The target is a MerR family transcriptional regulator from Bacillaceae.

Target sequence: MYTVHEVAKLAHTTVKTLHHYHKIGLLIPEQTTEASYRLYGKKDLERLQQSLFYKELDFPLKEIKKLLDREIDREDTLIQQKYLLEQKVERFKELIKTINSSIKNAKEGVDLDIKTMFKGFETEDEWQEALKDQNEHLKKQ

Starting nanobody sequence: QVQLVESGGGLVQAGGSLRLSCAASGFTFSVVIMYWYRQAPGKEREWVAAIGNDGKSTEYADSVKGRFTISRDNAKNTVYLQMNSLKPEDTAVYYCYVINRGGYWGQGTQVTVSA

Predicted structure:
């Protein structure tokens, strides 16, 4: 069993953050003592780790809670999180290539290629458009 | 572009069976968890079932345990919901759902169970 201070140190986060996760139901400690100490077990640390992976993927805390509450196998969840992180890495590689081209243009006068100037930004627009379409479909029910 | 297309809905008598399909494209199907949800008229959307990447791990809502079976065919990029012993309470639009940098829903397929 781990105290909230021990968990904050292990997970490179703050006690305030862990209290917030408890308040919203994302991470509920295994025990709460009469003195209001929060005690976290191994399953709580696993849930915190998976929460932090989704947080790195820019998921809102409400969505993270819903995903983890469905009690799917931990291995399957980690495989999915790895895939999503790999996609994020590929987008950042594209953004770095785009910045490098812009540095050459600014520094050496190499011609600006407007067709590729925004390469790597499409993913966020695609995600937003897909979300809008799904919400409109649901409203028509 | 992520696409999910459900099929197999229809009208069935109580006690009957239906099999829903969801064809998926635009992402690596074999590494994602797939979900079924449903929404009855005037109610909030509710989770029904989930299946892990290779089809070995499954979870079900209590209301459907023992009657519904989720499965997947990664070669066909398709997830299925076998619905047995159907009840009028199962009447809803059924949606498949995936996480791929955000949540994606299919268009839904209507299931109607008559008394």
């Amino acid at each position: 069993m781990y105290t909230v201070h021990e968990v904050a140190k292990l997970a490179h986060t703050t006690v305030k953050t862990l209290h917030h996760y408890h308040k919203i139901g994302l991470l509920i400690p295994e025990q709460t003592t009469e003195a209001s100490y929060r005690l976290y077990g191994k399953k709580d640390l696993e849930r915190l780790q998976q929460s932090l992976f989704y947080k790195e993927l820019d998921f809102p805390l409400k969505e993270i809670k819903k995903l983890l509450d469905r009690e799917i196998d931990r291995e399957d969840t980690l495989i999915q999180q790895k895939y999503l992180l790999e996609q994020k890495v590929e987008r950042f590689k594209e953004l770095i290539k785009t910045i490098n081209s812009s540095i050459k243009n600014a520094k050496e006068g190499v011609d600006l290629d407007i067709k590729t100037m925004f390469k790597g930004f499409e993913t966020e627009d695609e995600w937003q458009e897909a979300l809008k379409d799904q919400n409109e479909h649901l409203k028509k029910q | 572009q992520v696409q999910l297309v459900e099929s197999g809905g229809g009208l069935v008598q109580a006690g009957g069976s239906l099999r829903l399909s969801c064809a998926a494209s635009g992402f690596t199907f074999s590494v994602v968890i797939m979900y079924w949800y449903r929404q009855a008229p005037g109610k909030e959307r509710e989770w029904v079932a989930a299946i892990g990447n290779d089809g070995k791990s499954t979870e079900y809502a209590d209301s459907v345990k023992g009657r519904f079976t989720i499965s997947r065919d990664n070669a066909k990029n398709t997830v299925y919901l076998q619905m047995n012993s159907l009840k009028p309470e199962d009447t809803a639009v059924y949606y498949c759902y995936v996480i791929n940098r955000g949540g994606y829903w299919g268009q839904g397929t209507q299931v109607t169970v008559s008394a």

Every structure and every change in binding described here is a computational prediction, and none has been checked by measurement.

## Mutant 1: G52->H

What happens when G52->H gives a glycine in the binder's CDR2 a ring? The mutant is predicted to bind far more weakly than the starting design. G52 only grazes the target's I72 and D76, and with histidine there the model finds no reliable way to dock the binder. Glycine may be useful because its small size lets the loop lie close to the target. The starting design remains the incumbent.

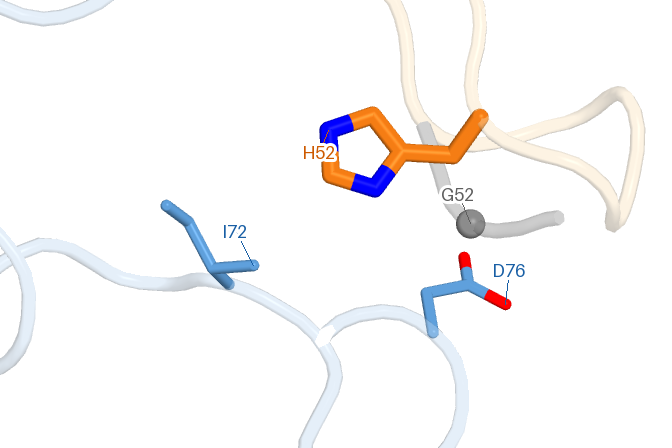
G52->H beside the target's I72 and D76, with the old side chain in gray, the new one in orange and target residues in blue. Each close-up shows one of several predicted models, with close polar atoms joined by dashes; the text counts only contacts that most of the models share.

## Mutant 2: E59->D

Can E59->D, which shortens a CDR2 acid by one carbon, make a difference? Predicted binding is stronger, and this mutant becomes the incumbent. The binder's E59 sits near the target's E71, another negative charge. D59 instead rests against the target's R70 and E71 and hydrogen bonds to the E71 backbone.

The binder also shifts. Its S57 gains hydrogen bonds to the target backbone at E71 and D73, and its I33 backbone bonds to the target's Q80, while its I33 and N53 give up contacts with the target's D76. The shorter acid probably fits this target loop better.

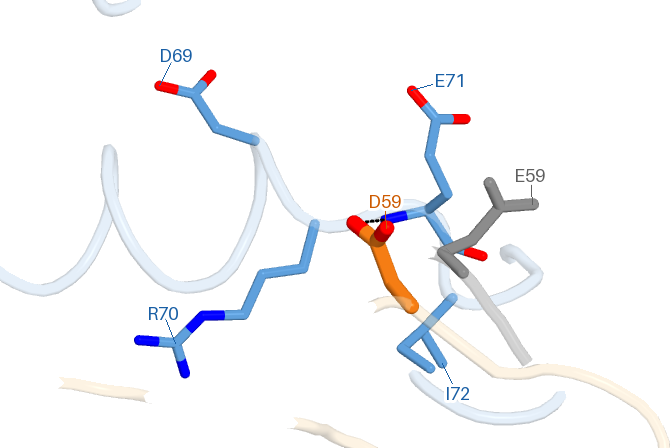
E59->D next to the target's D69, R70, E71 and I72.

## Mutant 3: N53->F

The binder's N53 now only brushes the target's D76 and I79, so what does N53->F do? The modelled interface deteriorates sharply, and no convincing complex forms. A rigid phenyl ring may be too bulky to lie against this target helix. The incumbent stays.

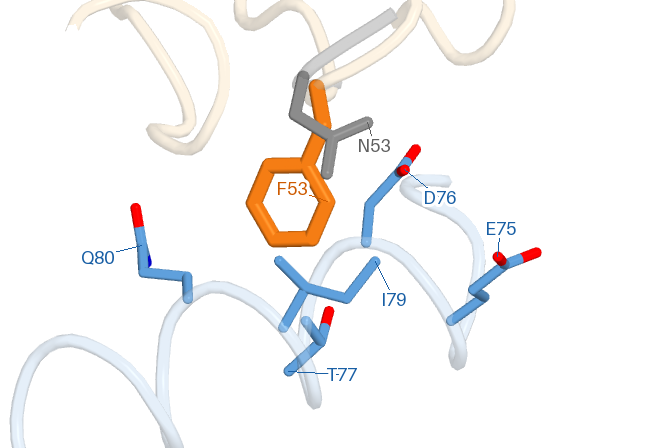
N53->F laid onto the incumbent's pose, near the target's D76, T77, I79 and Q80.

## Mutant 4: T28->N + Y35->R + G52->S

How does the binder take T28->N + Y35->R + G52->S, spread over CDR1 and CDR2? Predicted binding is much weaker, and the set is dropped. In the incumbent, T28 lies against the target's Y83 and bonds to it through its backbone, Y35 leans on the target's L67 and R70, and G52 skims the target's I72 and D76.

The mutant has no dependable placement. Arginine may be repelled by the target's R70, and even serine may crowd binder position 52, but the effects cannot be separated.

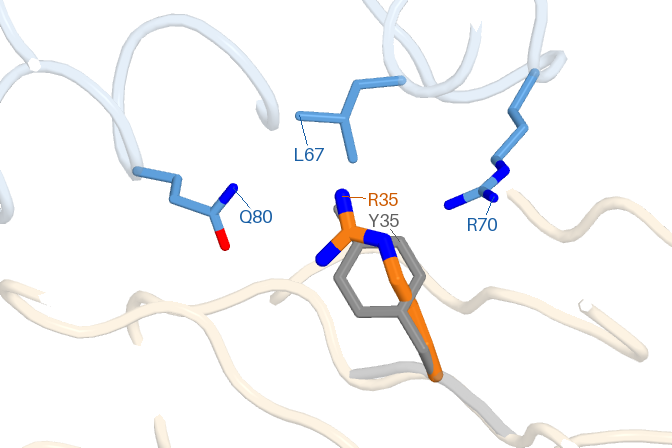
Y35->R laid onto the incumbent's pose, with the target's L67, R70 and Q80.

## Mutant 5: V32->Y

V32 in the binder's CDR1 rests on the target's Y83; what if V32->Y offers that ring an aromatic neighbour? The mutation is expected to hurt badly and is not kept. The valine contact gives way to a complex too uncertain to interpret. Tyrosine's length or its hydroxyl may be hard to accommodate in these surroundings.

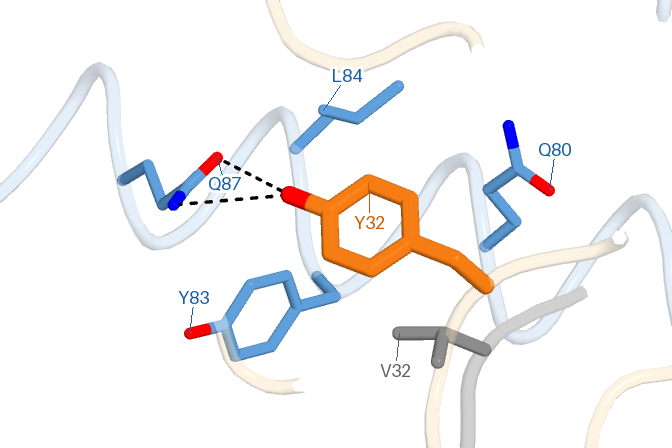
V32->Y beside the target's Q80, Y83, L84 and Q87.

## Mutant 6: G102->H

Does a glycine in the binder's CDR3 respond to G102->H as the one in CDR2 does to histidine? This mutation is predicted to be harmless but no real gain, so the incumbent stays. G102 has no lasting contact with the target, whereas H102 lies against the target's E124. The binder's N100 also meets the target's Y83, while its W105 leaves the target's W127. There seems to be room here, and the gains and loss may cancel.

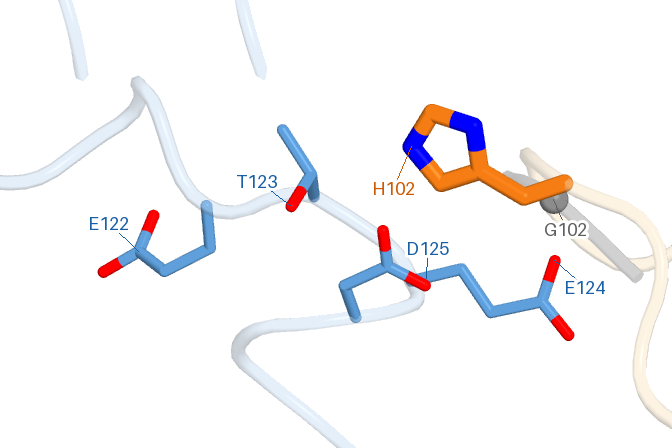
G102->H near the target's E122, T123, E124 and D125.

## Mutant 7: G52->H

Does G52->H behave differently now that the binder carries D59? Again the mutant is predicted to bind far more weakly, and glycine stays. Its light touch on the target's I72 and D76 is replaced by no credible docking at all. The same result in both backgrounds supports the idea that space here is tight.

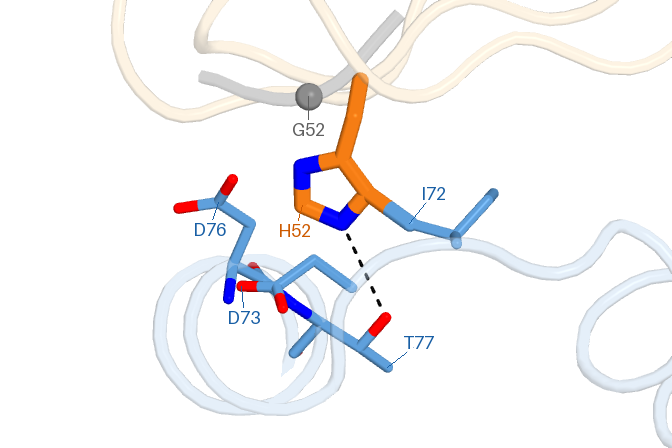
G52->H with the target's I72, D73, D76 and T77.

## Mutant 8: Y35->I + R101->G + Y104->F

What comes of trimming three binder side chains with Y35->I + R101->G + Y104->F? The modelled interface deteriorates, and the incumbent holds. In CDR1, I35 loses the tyrosine's contact with the target's L67 and R70. In CDR3, G101 removes a positive charge near the target's R91, but also gives up arginine's packing on Q87 and R91. F104 settles on the target's D125, where tyrosine only skims E124 and Q128.

The binder moves, and its I33 backbone loses the bond to the target's Q80. Lost packing may outweigh the relief from repulsion, though no single mutation can be blamed.

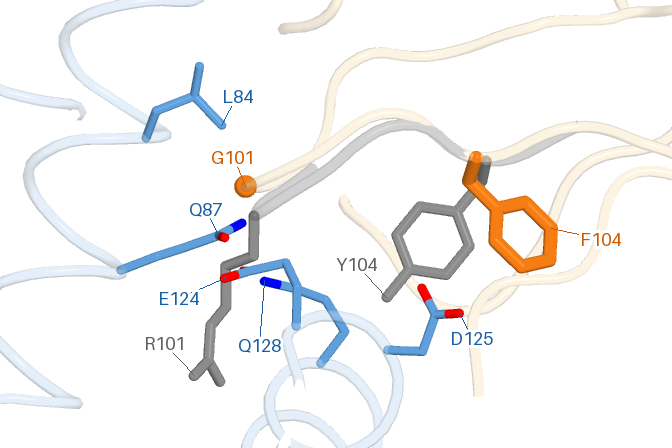
R101->G + Y104->F, with the old binder laid onto the new pose, near the target's L84, Q87, E124, D125 and Q128.

## Mutant 9: N53->L

Back in the binder's CDR2, how does N53->L fare? The mutant is predicted to bind more tightly and becomes the incumbent. Where asparagine hardly reaches the target's D76 and I79, leucine packs against both, and its backbone hydrogen bonds to D76. As the binder resettles, its N100 bonds to the target's Q87, and its R101 replaces its W105 against the target's W127. Leucine plausibly supplies nonpolar surface in a shape that fits where phenylalanine's does not.

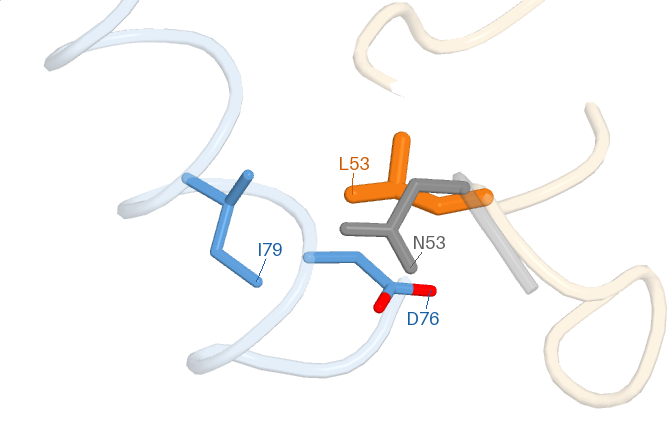
N53->L beside the target's D76 and I79.

## Mutant 10: V31->N + D59->E + N100->R

What should we expect from V31->N + D59->E + N100->R, one mutation in each CDR? Predicted binding is far weaker, and none is kept. The binder's N31 retains valine's contact with the target's Y83 but loses I79. Its E59 touches the target's R70 and E71, but neither it nor the binder's S57 bonds to the E71 backbone any longer.

The binder's R100 keeps a hydrogen bond to the target's Y83 and trades the one to Q87 for a salt bridge with E124. An attractive new charge pair evidently does not guarantee a better design.

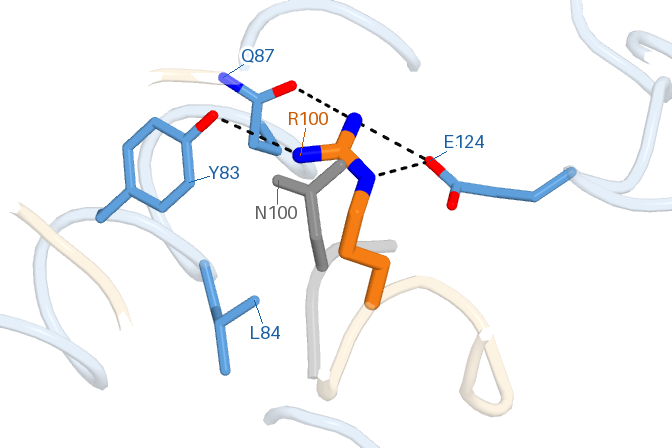
N100->R among the target's Y83, L84, Q87 and E124.

## Mutant 11: L53->P

What if L53->P stiffens the binder's CDR2? The mutation is predicted to be harmful, so leucine stays. Proline still touches the target's D76, but loses leucine's packing on I79 and its backbone hydrogen bond to D76. The binder's CDR3 also loses contacts with the target's L67, Q87 and W127. Proline's short reach and lack of a backbone NH could explain the local losses.

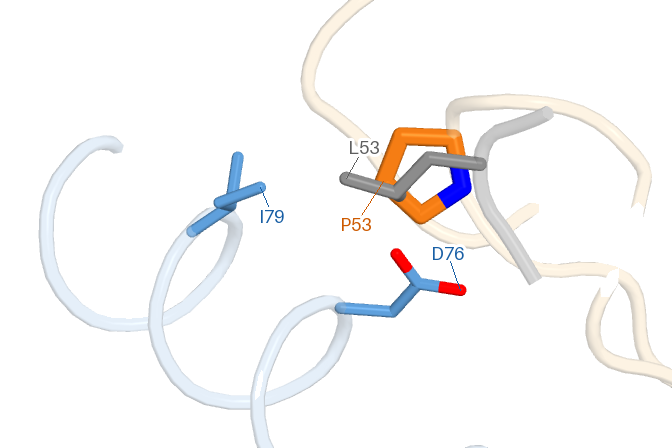
L53->P beside the target's D76 and I79.

## Mutant 12: D59->E

What does the binder's D59->E do on its own? The mutant is predicted to bind more weakly, and aspartate is retained. E59 lies on the target's I72 instead of E71, and the hydrogen bonds from binder positions 57 and 59 to the E71 backbone disappear. The charge is unchanged, so length is the likely cause. The decline is smaller than in mutant 10, suggesting that one or both of the other mutations there add harm.

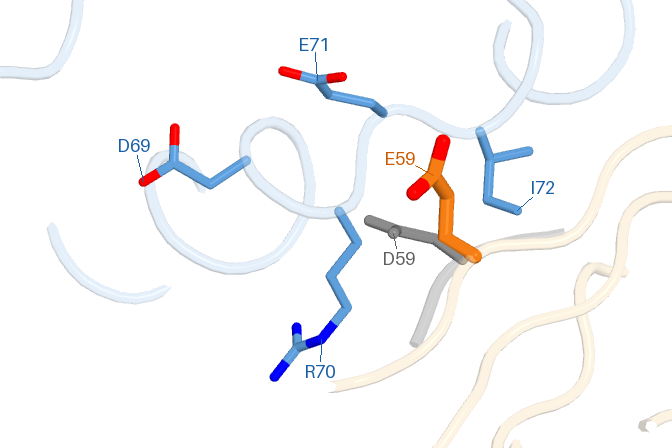
D59->E next to the target's D69, R70, E71 and I72.

## Mutant 13: V31->H + V32->F + Y35->F

How does the binder's CDR1 respond to V31->H + V32->F + Y35->F? The modelled interface improves, and all three mutations enter the incumbent. H31 keeps valine's contact with the target's Y83, leaves I79 and bonds through its backbone to Q80. F32 gives up the target's Y83 and only brushes Q80 and L84. F35 lies on the target's L67 and R70, where the previous incumbent's tyrosine meets only L67.

The binder shifts too, bringing its I33 from the target's Q80 to L67 and its A50 against the target's R70. The credit belongs to the set, and the contacts do not explain why F32 is tolerated here when Y32 alone is not.

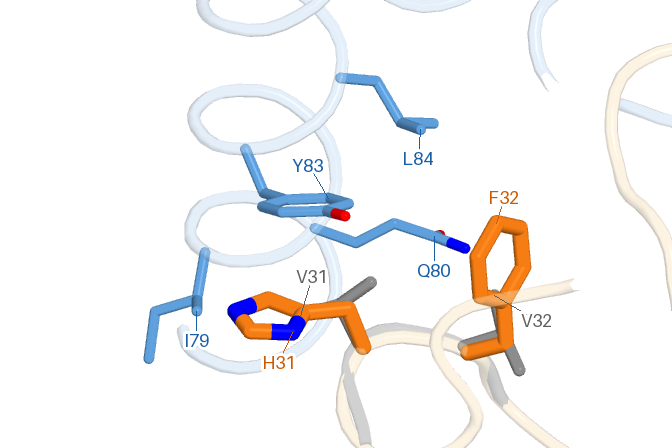
V31->H + V32->F, with the old binder laid onto the new pose, near the target's I79, Q80, Y83 and L84.

## Mutant 14: S57->E

What follows when S57->E adds an acid to the binder's CDR2? It is expected to hurt severely, and serine stays. S57 nestles against the target's I72 and D73 and hydrogen bonds to the D73 backbone, whereas the mutant cannot be placed with confidence. Glutamate is probably too long, and poorly matched to the target's acidic E71, D73 and D76.

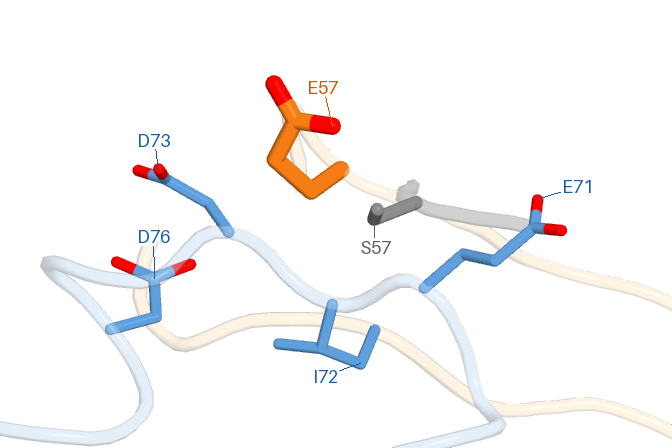
S57->E near the target's E71, I72, D73 and D76.

## Mutant 15: N100->K

And what if N100->K adds a positive charge to the binder's CDR3? Predicted binding is about the same, so the incumbent stands. N100 only grazes the target's F59 and D125, while lysine forms a salt bridge with D125 and a hydrogen bond to Q128. The cost of taking a flexible, charged side chain out of water may offset these contacts.

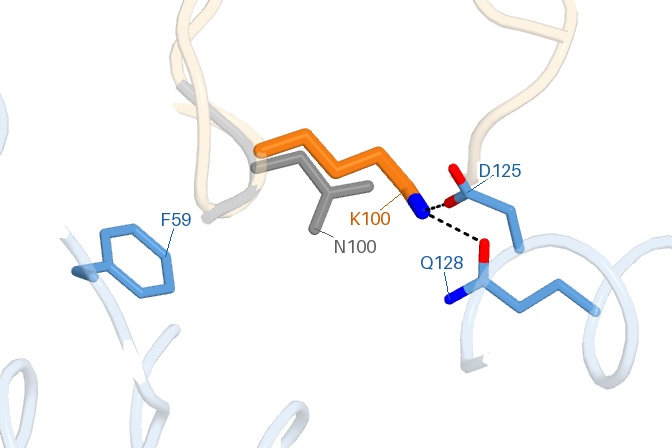
N100->K with the target's F59, D125 and Q128.

## What this target wants

The best design is mutant 13, which carries V31->H + V32->F + Y35->F + N53->L + E59->D. It is predicted to bind far more tightly than the starting design, and its interface is modelled with confidence.

Final sequence: QVQLVESGGGLVQAGGSLRLSCAASGFTFSHFIMFWYRQAPGKEREWVAAIGLDGKSTDYADSVKGRFTISRDNAKNTVYLQMNSLKPEDTAVYYCYVINRGGYWGQGTQVTVSA

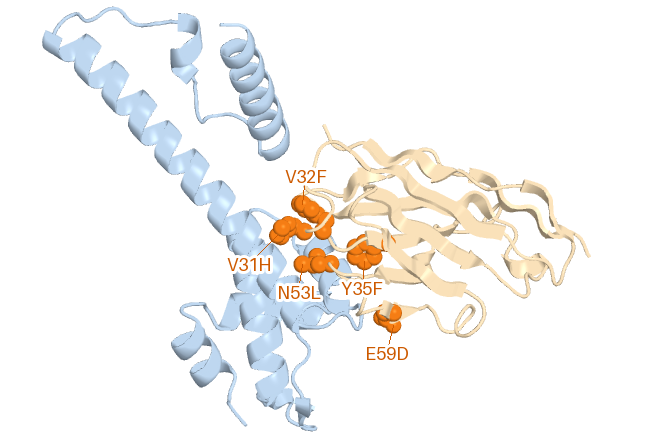
The final complex, with the target in pale blue, the binder in pale orange and the side chains that differ from the start as orange spheres.

The predictions favor a largely nonpolar centre, with the binder's I33, F35, W47, A50 and I99 covering the target's F59, L67, R70 and I72. Around it, the binder's T28 and H31 hold the target's Y83, its Y97 bonds to the target's E63 and K66, and its R101 pairs with the target's E124. The binder's H31, F32 and F35 are supported only as a group.

The clearest preferences lie in the binder's CDR2: glycine at 52, leucine at 53 against the target's D76 and I79, and short polar side chains at 57 and 59 that bond to the backbone of the target's loop. The predictions disfavor histidine at 52, phenylalanine or proline at 53, glutamate at 57 or 59, and tyrosine alone at 32. New contacts from binder positions 100 and 102 to the target's acids bring no clear predicted gain, so close fit appears to matter more than added charge pairs.